# Successive mutations in a nanobody against a DUF2250 domain-containing protein from Thermoprotei

Target, the DUF2250 domain-containing protein: MNFNYFRDLLKTLKNKEITSEDEKKVVLYFIKNISVGEILALRELEILGVKNPTRTIRSLILKGVLEKGEGCYNLAKDIREELFRLKHRGVIRI

Starting nanobody, numbered sequentially from its first residue: QVQLVEYGGGSVQAGGYLRLSCVASGSISSLFLMGWYRQAPGKERELVASIYMDLGTDYADSVKGRFTISRDNAKNTVYLQMNSLKPEDTAVYYCAADGIFTSRDPYWGQGTQVTVSS

Co-folded model of the target and the binder:
């Protein structure tokens, strides 16, 4: 076995061009939580040190990393599917 | 640039324990996929355990329940706690790290020998 289990996830994430430290923090938050109510997400991201969570989330929606739902934000479908494949393999807990 | 240095290898009797450390220097290791590989003489290098940020771990079936990977982001260090060691665990253990957002070029440590005698 090798790092190849993560290859597809890493390729998907690299294609989104996530570059700023605030963007990375937001992505890591949504990888852990998948779907979060809007008010809670903004509050928790401020606690994690994201200076402008609303702007960062909007940027990530435009990059196809996040999706806006009804009163919530979701990790984008292609990223969710890769994470669920890793979960089924027993590699991550989400 | 990231450099990885392994510590904690050595010789131990079967049933014993060891704790390996991998200290990363350079850029932020909290954003990397990190792991431990091992290679016994005449065998291919195999994944032992990996840790994806602080979210998930993966273990080779042969070490599940005996080995635990963890990380301390403040120290840029990844640990491998090895309990209930068996002679089959004898190998050179390598730390590896890979960037998850921007690069697929893995970094490797020099390796540390673990020897388990019966």
């Amino acid at each position: 076995m090798n790092f190849n289990y993560f290859r597809d996830l890493l390729k998907t994430l690299k294609n989104k061009e996530i570059t700023s430290e605030d963007e990375k923090k937001v992505v890591l938050y949504f990888i852990k939580n998948i779907s979060v109510g809007e008010i809670l997400a903004l509050r928790e991201l401020e606690i994690l040190g994201v200076k402008n969570p609303t702007r960062t989330i909007r940027s990530l929606i435009l990059k196809g990393v996040l999706e806006k739902g009804e009163g919530c934000y979701n990790l984008a479908k292609d990223i969710r599917e890769e994470l669920f494949r890793l979960k089924h393999r027993g590699v991550i807990r989400i | 640039q990231v450099q990885l240095v392994e510590y904690g290898g050595g010789s131990v009797q079967a049933g014993g324990y060891l704790r390996l450390s991998c200290v990363a220097s350079g850029s932020i290791s909290s954003l990397f996929l990190m792991g431990w590989y091992r290679q016994a003489p005449g065998k291919e290098r195999e994944l032992v355990a990996s840790i994806y940020m602080d979210l998930g771990t993966d273990y080779a079936d042969s070490v599940k329940g005996r080995f635990t990977i963890s990380r301390d982001n403040a120290k840029n260090t990844v640990y491998l706690q090895m309990n209930s060691l068996k002679p089959e665990d004898t190998a050179v253990y390598y730390c590896a790290a890979d960037g998850i957002f921007t690069s697929r070029d893995p970094y490797w440590g020099q390796g540390t020998q673990v020897t388990v005698s019966s």

Every structure and every binding outcome described here was inferred by computation; none was observed in an experiment.

## L31Y and R104S

The first mutant carried L31Y in CDR1 and R104S in CDR3. It was predicted to bind better than the starting design and became the incumbent, with both mutations carried forward. Binder L31 had made no steady contact with the target. Y31 formed a hydrogen bond to target E21 and lay against E21, K24 and L28, plausibly because tyrosine offers both a polar group and an aromatic ring. R104 had also lacked a steady contact, and S104 only grazed target K14. The modelled contacts therefore favored Y31, though the two mutations were not separated.

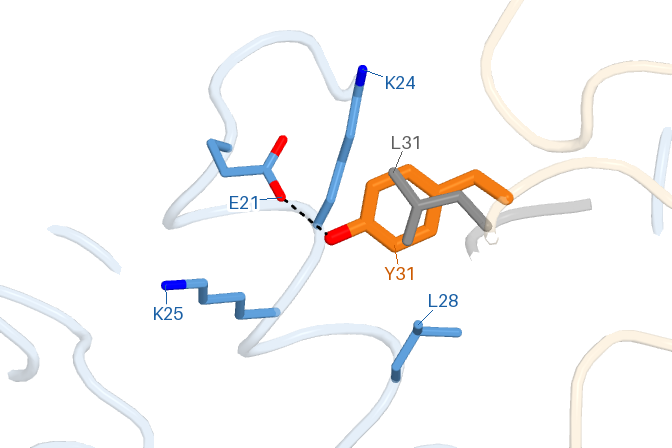
Close-up of L31Y, with the old side chain in gray, the new one in orange and target residues E21, K24, K25 and L28 in blue. In every panel, a dashed line is a polar contact in that particular model; the text goes by what most predictions agree on, which may be fewer bonds.

## F101I and S103F

The next mutant combined two CDR3 mutations, F101I and S103F. It was predicted to bind far worse, and the incumbent stood. In the incumbent, binder F101 lay against target I18, K24 and V27, while S103 lightly touched K14. The mutant had no reliably predicted placement on the target, so its new contacts cannot be read. Loss of the aromatic ring at position 101 may have contributed, but S103F changed at the same time.

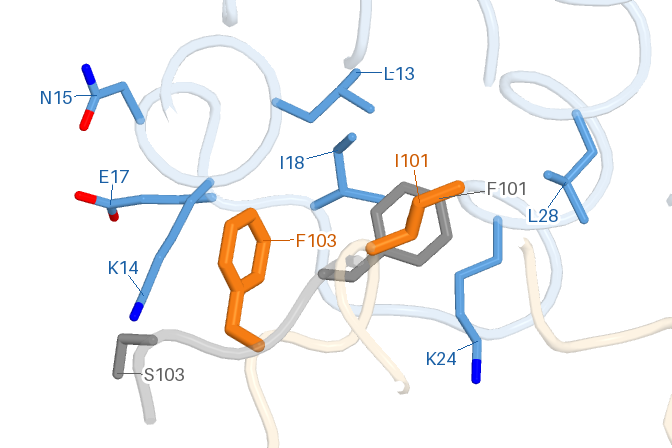
Close-up of F101I and S103F, with target residues L13, K14, N15, E17, I18, K24 and L28.

## Y52F and L55F

This mutant changed two CDR2 residues, Y52F and L55F. It was predicted to bind better than the incumbent and replaced it, so F52 and F55 were carried forward. Y52 had contacted target F6 and V91; F52 instead met F6, L9, L10 and I31. L55 had touched only I92, whereas F55 reached I92, R93 and I94 and gained a backbone-to-backbone hydrogen bond with R93. Phenylalanine probably suited these largely nonpolar surroundings at both positions. The pair was tested together, so their shares are unknown.

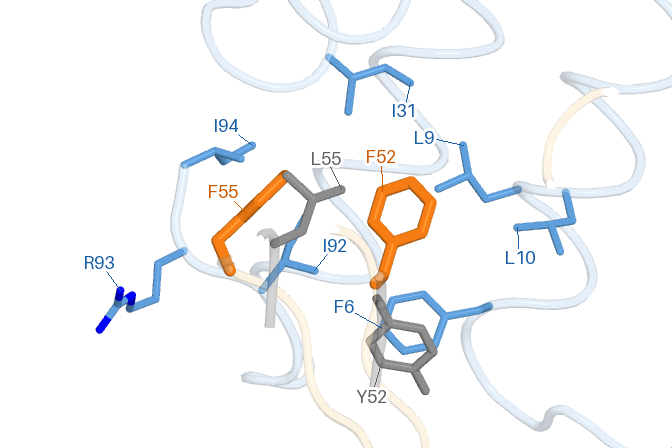
Close-up of L55F and Y52F, with target residues F6, L9, L10, I31, I92, R93 and I94.

## G99D and S103N

The G99D/S103N mutant altered two CDR3 positions. Its predicted binding was about the same as the incumbent's, and neither mutation was kept. The backbone of G99 had hydrogen-bonded to target K14; D99 lost that bond and only brushed K14. N103 made light contact with K14 and N15, where S103 had made none that was steady. Elsewhere, the hydrogen bond of Y31 moved from E21 to K24. These small gains and losses may have roughly cancelled.

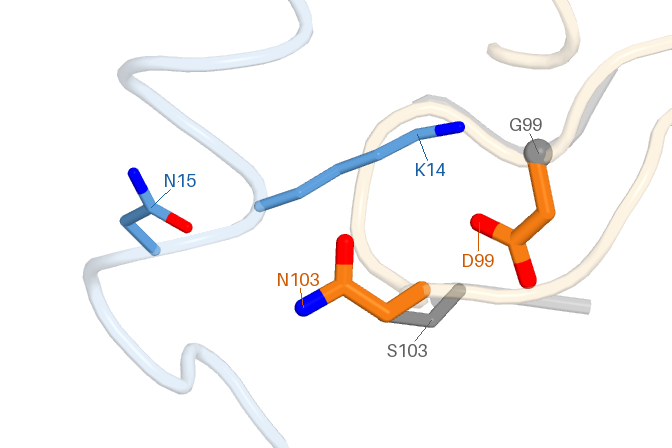
Close-up of G99D and S103N, with target residues K14 and N15.

## S30R and G99D

Here S30R in CDR1 was paired with G99D in CDR3. The mutant was predicted to bind about as well as the incumbent, which was retained. R30, like S30 before it, made only slight contact with target L28. This time D99 preserved the backbone hydrogen bond to K14. F52 lost its contact with I31, and D58 lost its contact with V91. With so little altered at the mutated positions themselves, a near-neutral result is unsurprising.

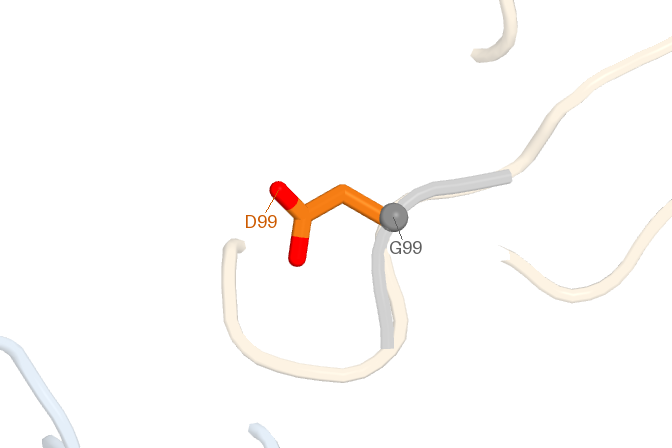
Close-up of G99D, where no target residue is close enough to be drawn.

## T102I and S104R

This mutant carried T102I and S104R, both in CDR3. It was predicted to bind worse, and the incumbent was unchanged. T102 had made a backbone hydrogen bond to target K14; I102 lost it and kept only a light touch. R104 also came near K14, where the like charges of arginine and lysine may have been unfavorable. Y31 lost its contacts with E21 and K24, including the hydrogen bond to E21. Binder F32 and I100 gained contact with L13, evidently without making up the difference.

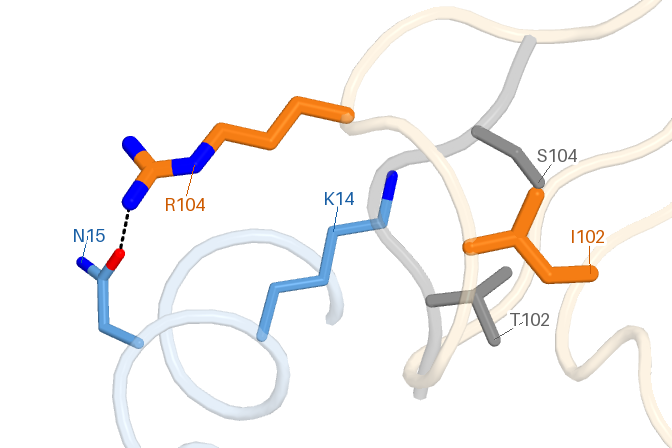
Close-up of T102I and S104R, with target residues K14 and N15.

## G99D and T102I

The G99D/T102I mutant joined two CDR3 mutations already seen with other partners. It was predicted to bind better and became the incumbent, carrying D99 and I102 forward. D99 kept the backbone hydrogen bond to target K14. I102 gave up the one made by T102 but lightly touched K14, I18 and K24. A nonpolar side chain near I18 may have helped, although the contacts are too slight to explain the improvement fully. Neither mutation was tested alone.

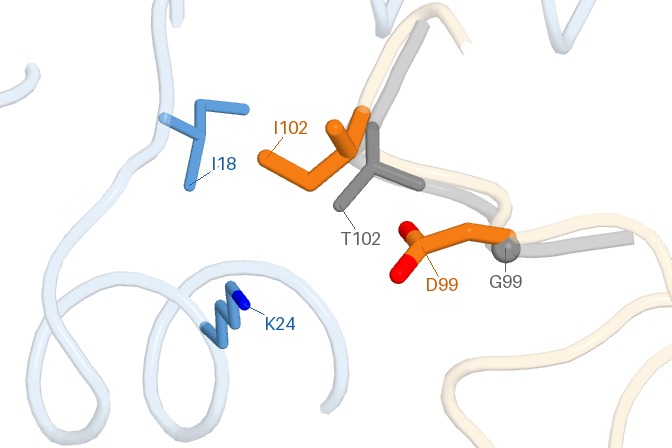
Close-up of T102I and G99D, with target residues I18 and K24.

## L33D and F55E

This mutant introduced two acidic residues, L33D in CDR1 and F55E in CDR2. It was predicted to bind far worse, so the incumbent remained. L33 had rested against target F6 and L10; D33 kept F6 and formed a salt bridge with R7, but lost L10. F55 had contacted K32, I92 and I94 and shared a backbone-to-backbone hydrogen bond with R93, whereas E55 merely grazed R93. The whole binder also shifted in the model. Charged side chains were probably poor substitutes for nonpolar ones here, and one new salt bridge did not compensate.

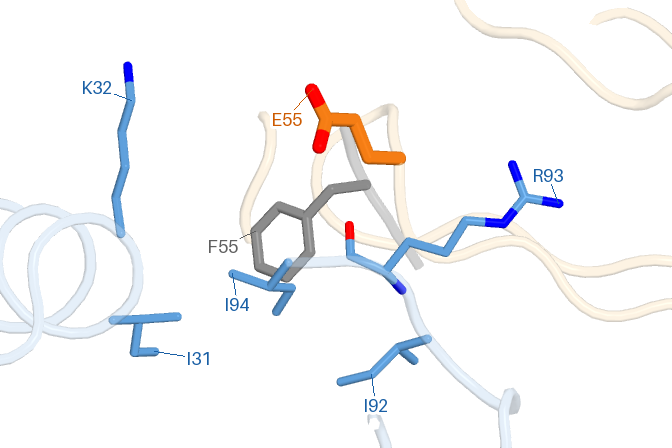
Close-up of F55E, with target residues I31, K32, I92, R93 and I94.

## D54W and D99I

The D54W/D99I mutant replaced one aspartate in CDR2 and another in CDR3. It was predicted to bind far worse, and the incumbent held. D54 had formed a salt bridge with target K32; W54 still lay against K32 but could not pair with its charge. I99 lost the backbone hydrogen bond to K14 that D99 had made. Y31 also lost its contacts with E21. Removing a negative charge beside K32 is a likely part of the cost, though the mutant does not isolate it.

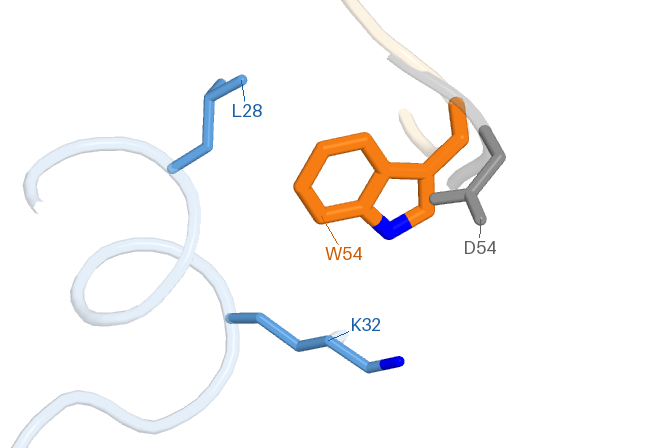
Close-up of D54W, with target residues L28 and K32.

## F55W and D58G

Two CDR2 residues changed in this mutant, F55W and D58G. It was predicted to bind worse than the incumbent, which was kept. W55 retained I92 and I94 and gained I31, but lost K32 and the backbone hydrogen bond with R93. The side chain of D58 had hydrogen-bonded to the backbone of target Y5 and contacted Y5 and F6. G58, having no side chain to form that bond, only skimmed Y5 and V91. The salt bridge between D54 and K32 was lost as well.

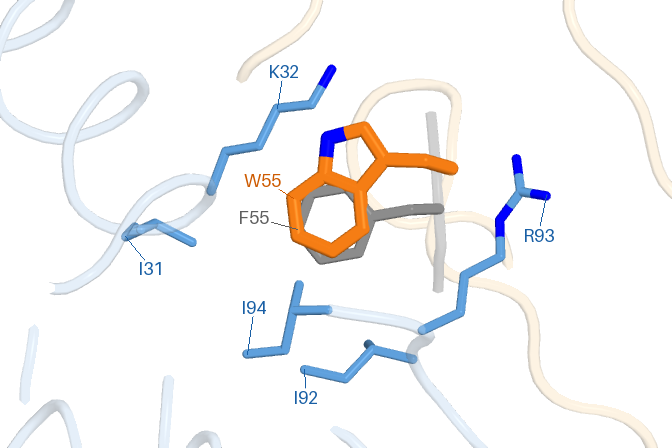
Close-up of F55W, with target residues I31, K32, I92, R93 and I94.

## S30R and P106A

This mutant paired S30R in CDR1 with P106A in CDR3. It was predicted to bind better and became the new incumbent, with R30 and A106 carried forward. S30 had lightly touched target L28; R30 instead came near E21 and K25. Attraction to the acidic E21 could have helped, but the contact was slight and K25 carries the same charge as arginine. Position 106 had no steady target contact before or after the change. F55 gained L28 and lost I92, so the contacts leave the improvement only partly explained.

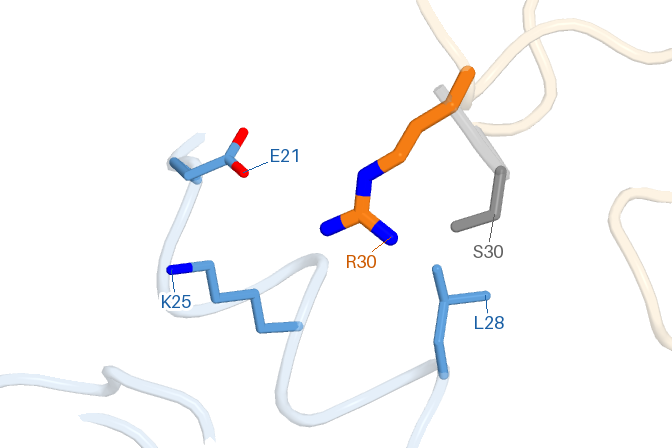
Close-up of S30R, with target residues E21, K25 and L28.

## G56A and D99W

The G56A/D99W mutant changed one residue in CDR2 and one in CDR3. It was predicted to bind far worse, leaving the incumbent in place. A56 made firmer contact with target F6 and I92 than G56 had, and W99 preserved the backbone hydrogen bond to K14. F55, however, lost L28 and its backbone hydrogen bond with R93. The added bulk may have disturbed the fit, but the contacts do not account for so large a drop or show which mutation caused it.

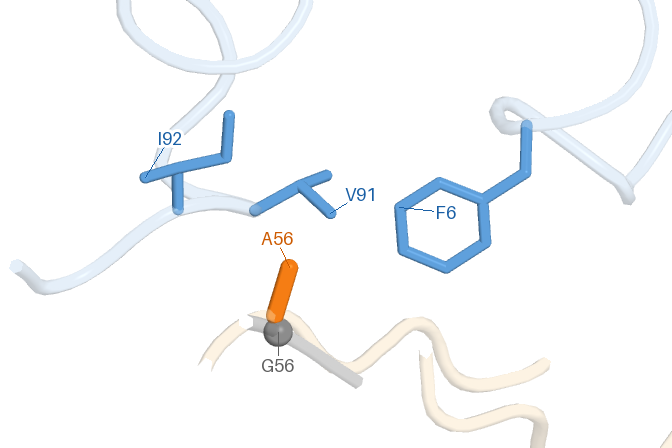
Close-up of G56A, with target residues F6, V91 and I92.

## F52K and D98E

This mutant combined F52K in CDR2 with D98E in CDR3. It was predicted to bind far worse, and the incumbent was retained. F52 had contacted target F6, L9 and I92; K52 kept only F6, probably because a charged lysine suits nonpolar neighbors poorly. E98 preserved the salt bridge that D98 had made with K14. Nearby, F55 lost K32 and its backbone hydrogen bond with R93, and T57 lost its own with V91. The contacts point more toward F52K than D98E, without proving it.

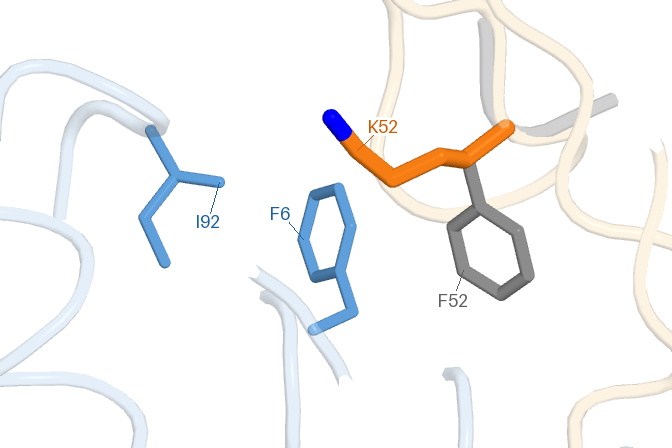
Close-up of F52K, with the old binder laid onto the new pose and target residues F6 and I92.

## F101Y and S104N

The F101Y/S104N mutant altered CDR3 at two positions. It was predicted to bind far worse than the incumbent, which stayed. F101 had lain against target I18, K24, V27 and L28, but Y101 held on to I18 alone. Tyrosine's added polar group may have been unwelcome in this mostly nonpolar setting. N104 touched K14 as lightly as S104 had, so the visible loss lay mainly at position 101.

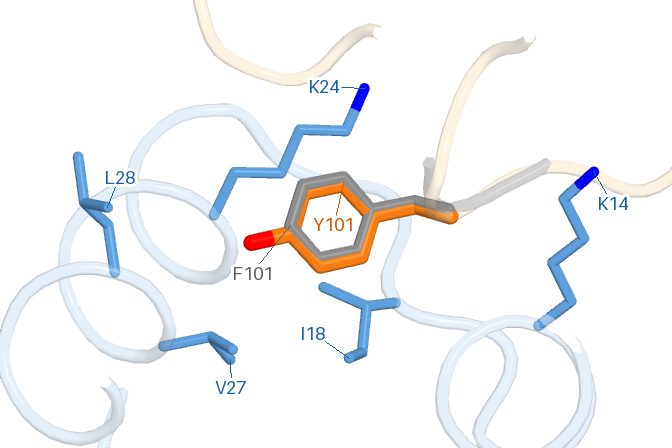
Close-up of F101Y, with target residues K14, I18, K24, V27 and L28.

## F55G and I102V

This mutant carried F55G in CDR2 and I102V in CDR3. It was predicted to bind far worse, and the incumbent stood. F55 had contacted target L28, I31 and K32 and formed the backbone hydrogen bond with R93. G55, without a side chain, had no steady target contact. V102 kept a slight touch on K14 but lost those on I18 and T19. The binder shifted in the model, and Y31 lost E21. Loss of the aromatic ring at position 55 probably mattered, although both positions changed.

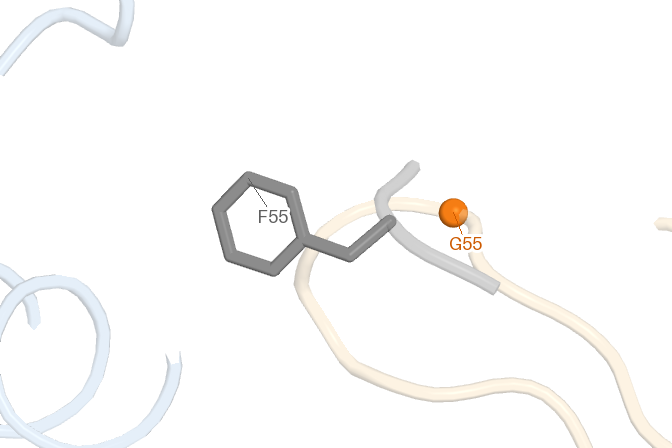
Close-up of F55G, with the old binder laid onto the new pose and no target residue close enough to be drawn.

## Y31L and T57L

The Y31L/T57L mutant changed one residue in CDR1 and one in CDR2. It was predicted to bind far worse, so the incumbent was not replaced. L31 still met target K24 and L28 but lost E21 and the hydrogen bond to it, which a nonpolar leucine side chain cannot make. L57 preserved the backbone-to-backbone hydrogen bond with V91. F55 also lost L28. Y31L offers the clearer explanation, but an effect of T57L cannot be excluded.

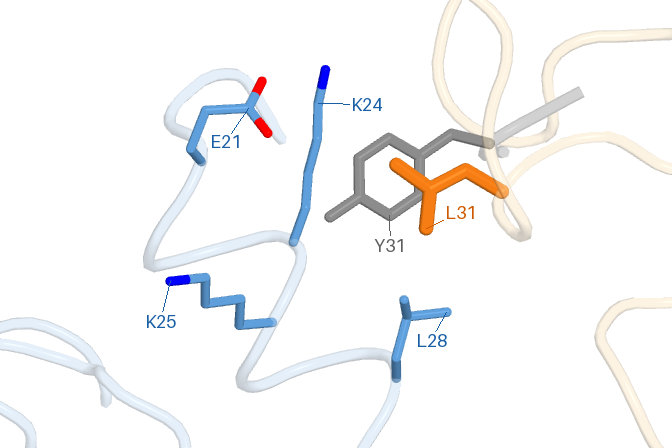
Close-up of Y31L, with target residues E21, K24, K25 and L28.

## The overall best design

The S30R/P106A mutant remained the best overall and was predicted to bind far better than the starting design. It combined S30R, L31Y, Y52F, L55F, G99D, T102I, R104S and P106A.

Final nanobody: QVQLVEYGGGSVQAGGYLRLSCVASGSISRYFLMGWYRQAPGKERELVASIFMDFGTDYADSVKGRFTISRDNAKNTVYLQMNSLKPEDTAVYYCAADDIFISSDAYWGQGTQVTVSS

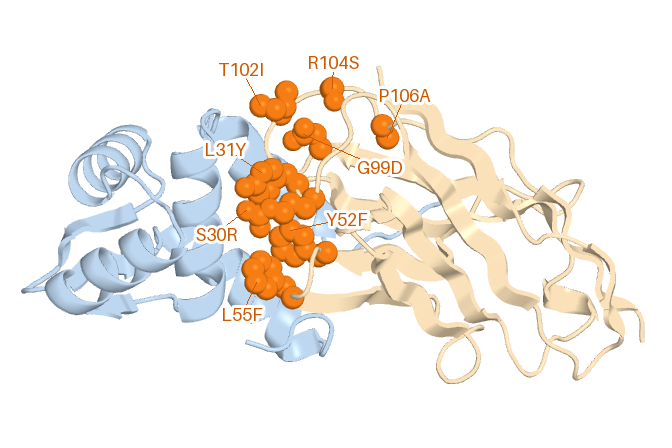
The whole final complex, with the target in pale blue, the binder in pale orange and the side chains that differ from the start as orange spheres.

## What this target wants from a binder

The predictions favor a nonpolar, aromatic core edged with well-placed polar and acidic groups. Phenylalanine is favored at 101, against target I18, K24, V27 and L28; mutants with isoleucine or tyrosine there fared far worse. Phenylalanine is also favored at 52, near F6, L9 and I92, and at 55, near L28, I31 and K32. Lysine at 52, and glutamate, glycine or tryptophan at 55, all appeared in weaker predicted binders. L33 suits F6 and L10, while the mutant with aspartate there did poorly.

Around this core, Y31 can both hydrogen-bond to E21 and contact K24 and L28. Acidic residues suit the target's lysines: D98 pairs with K14, and D54 was seen to pair with K32. The side chain of D58 bonds to the backbone of Y5. Backbone hydrogen bonds from T57 to V91, F55 to R93 and D99 to K14 also deserve protection.

Some lessons remain tentative. D99 was roughly neutral with two partners and part of an improvement with I102, while isoleucine and tryptophan at 99 appeared only in much weaker predicted binders. Serine at 104 looks preferable to arginine near K14, and R30 may benefit from E21, but neither was isolated. Because every mutant carried two mutations, these preferences are best tested one at a time. Overall, the predictions advise against placing charge or removing bulk where the aromatic residues sit, and against giving up the acidic partners of K14 and K32.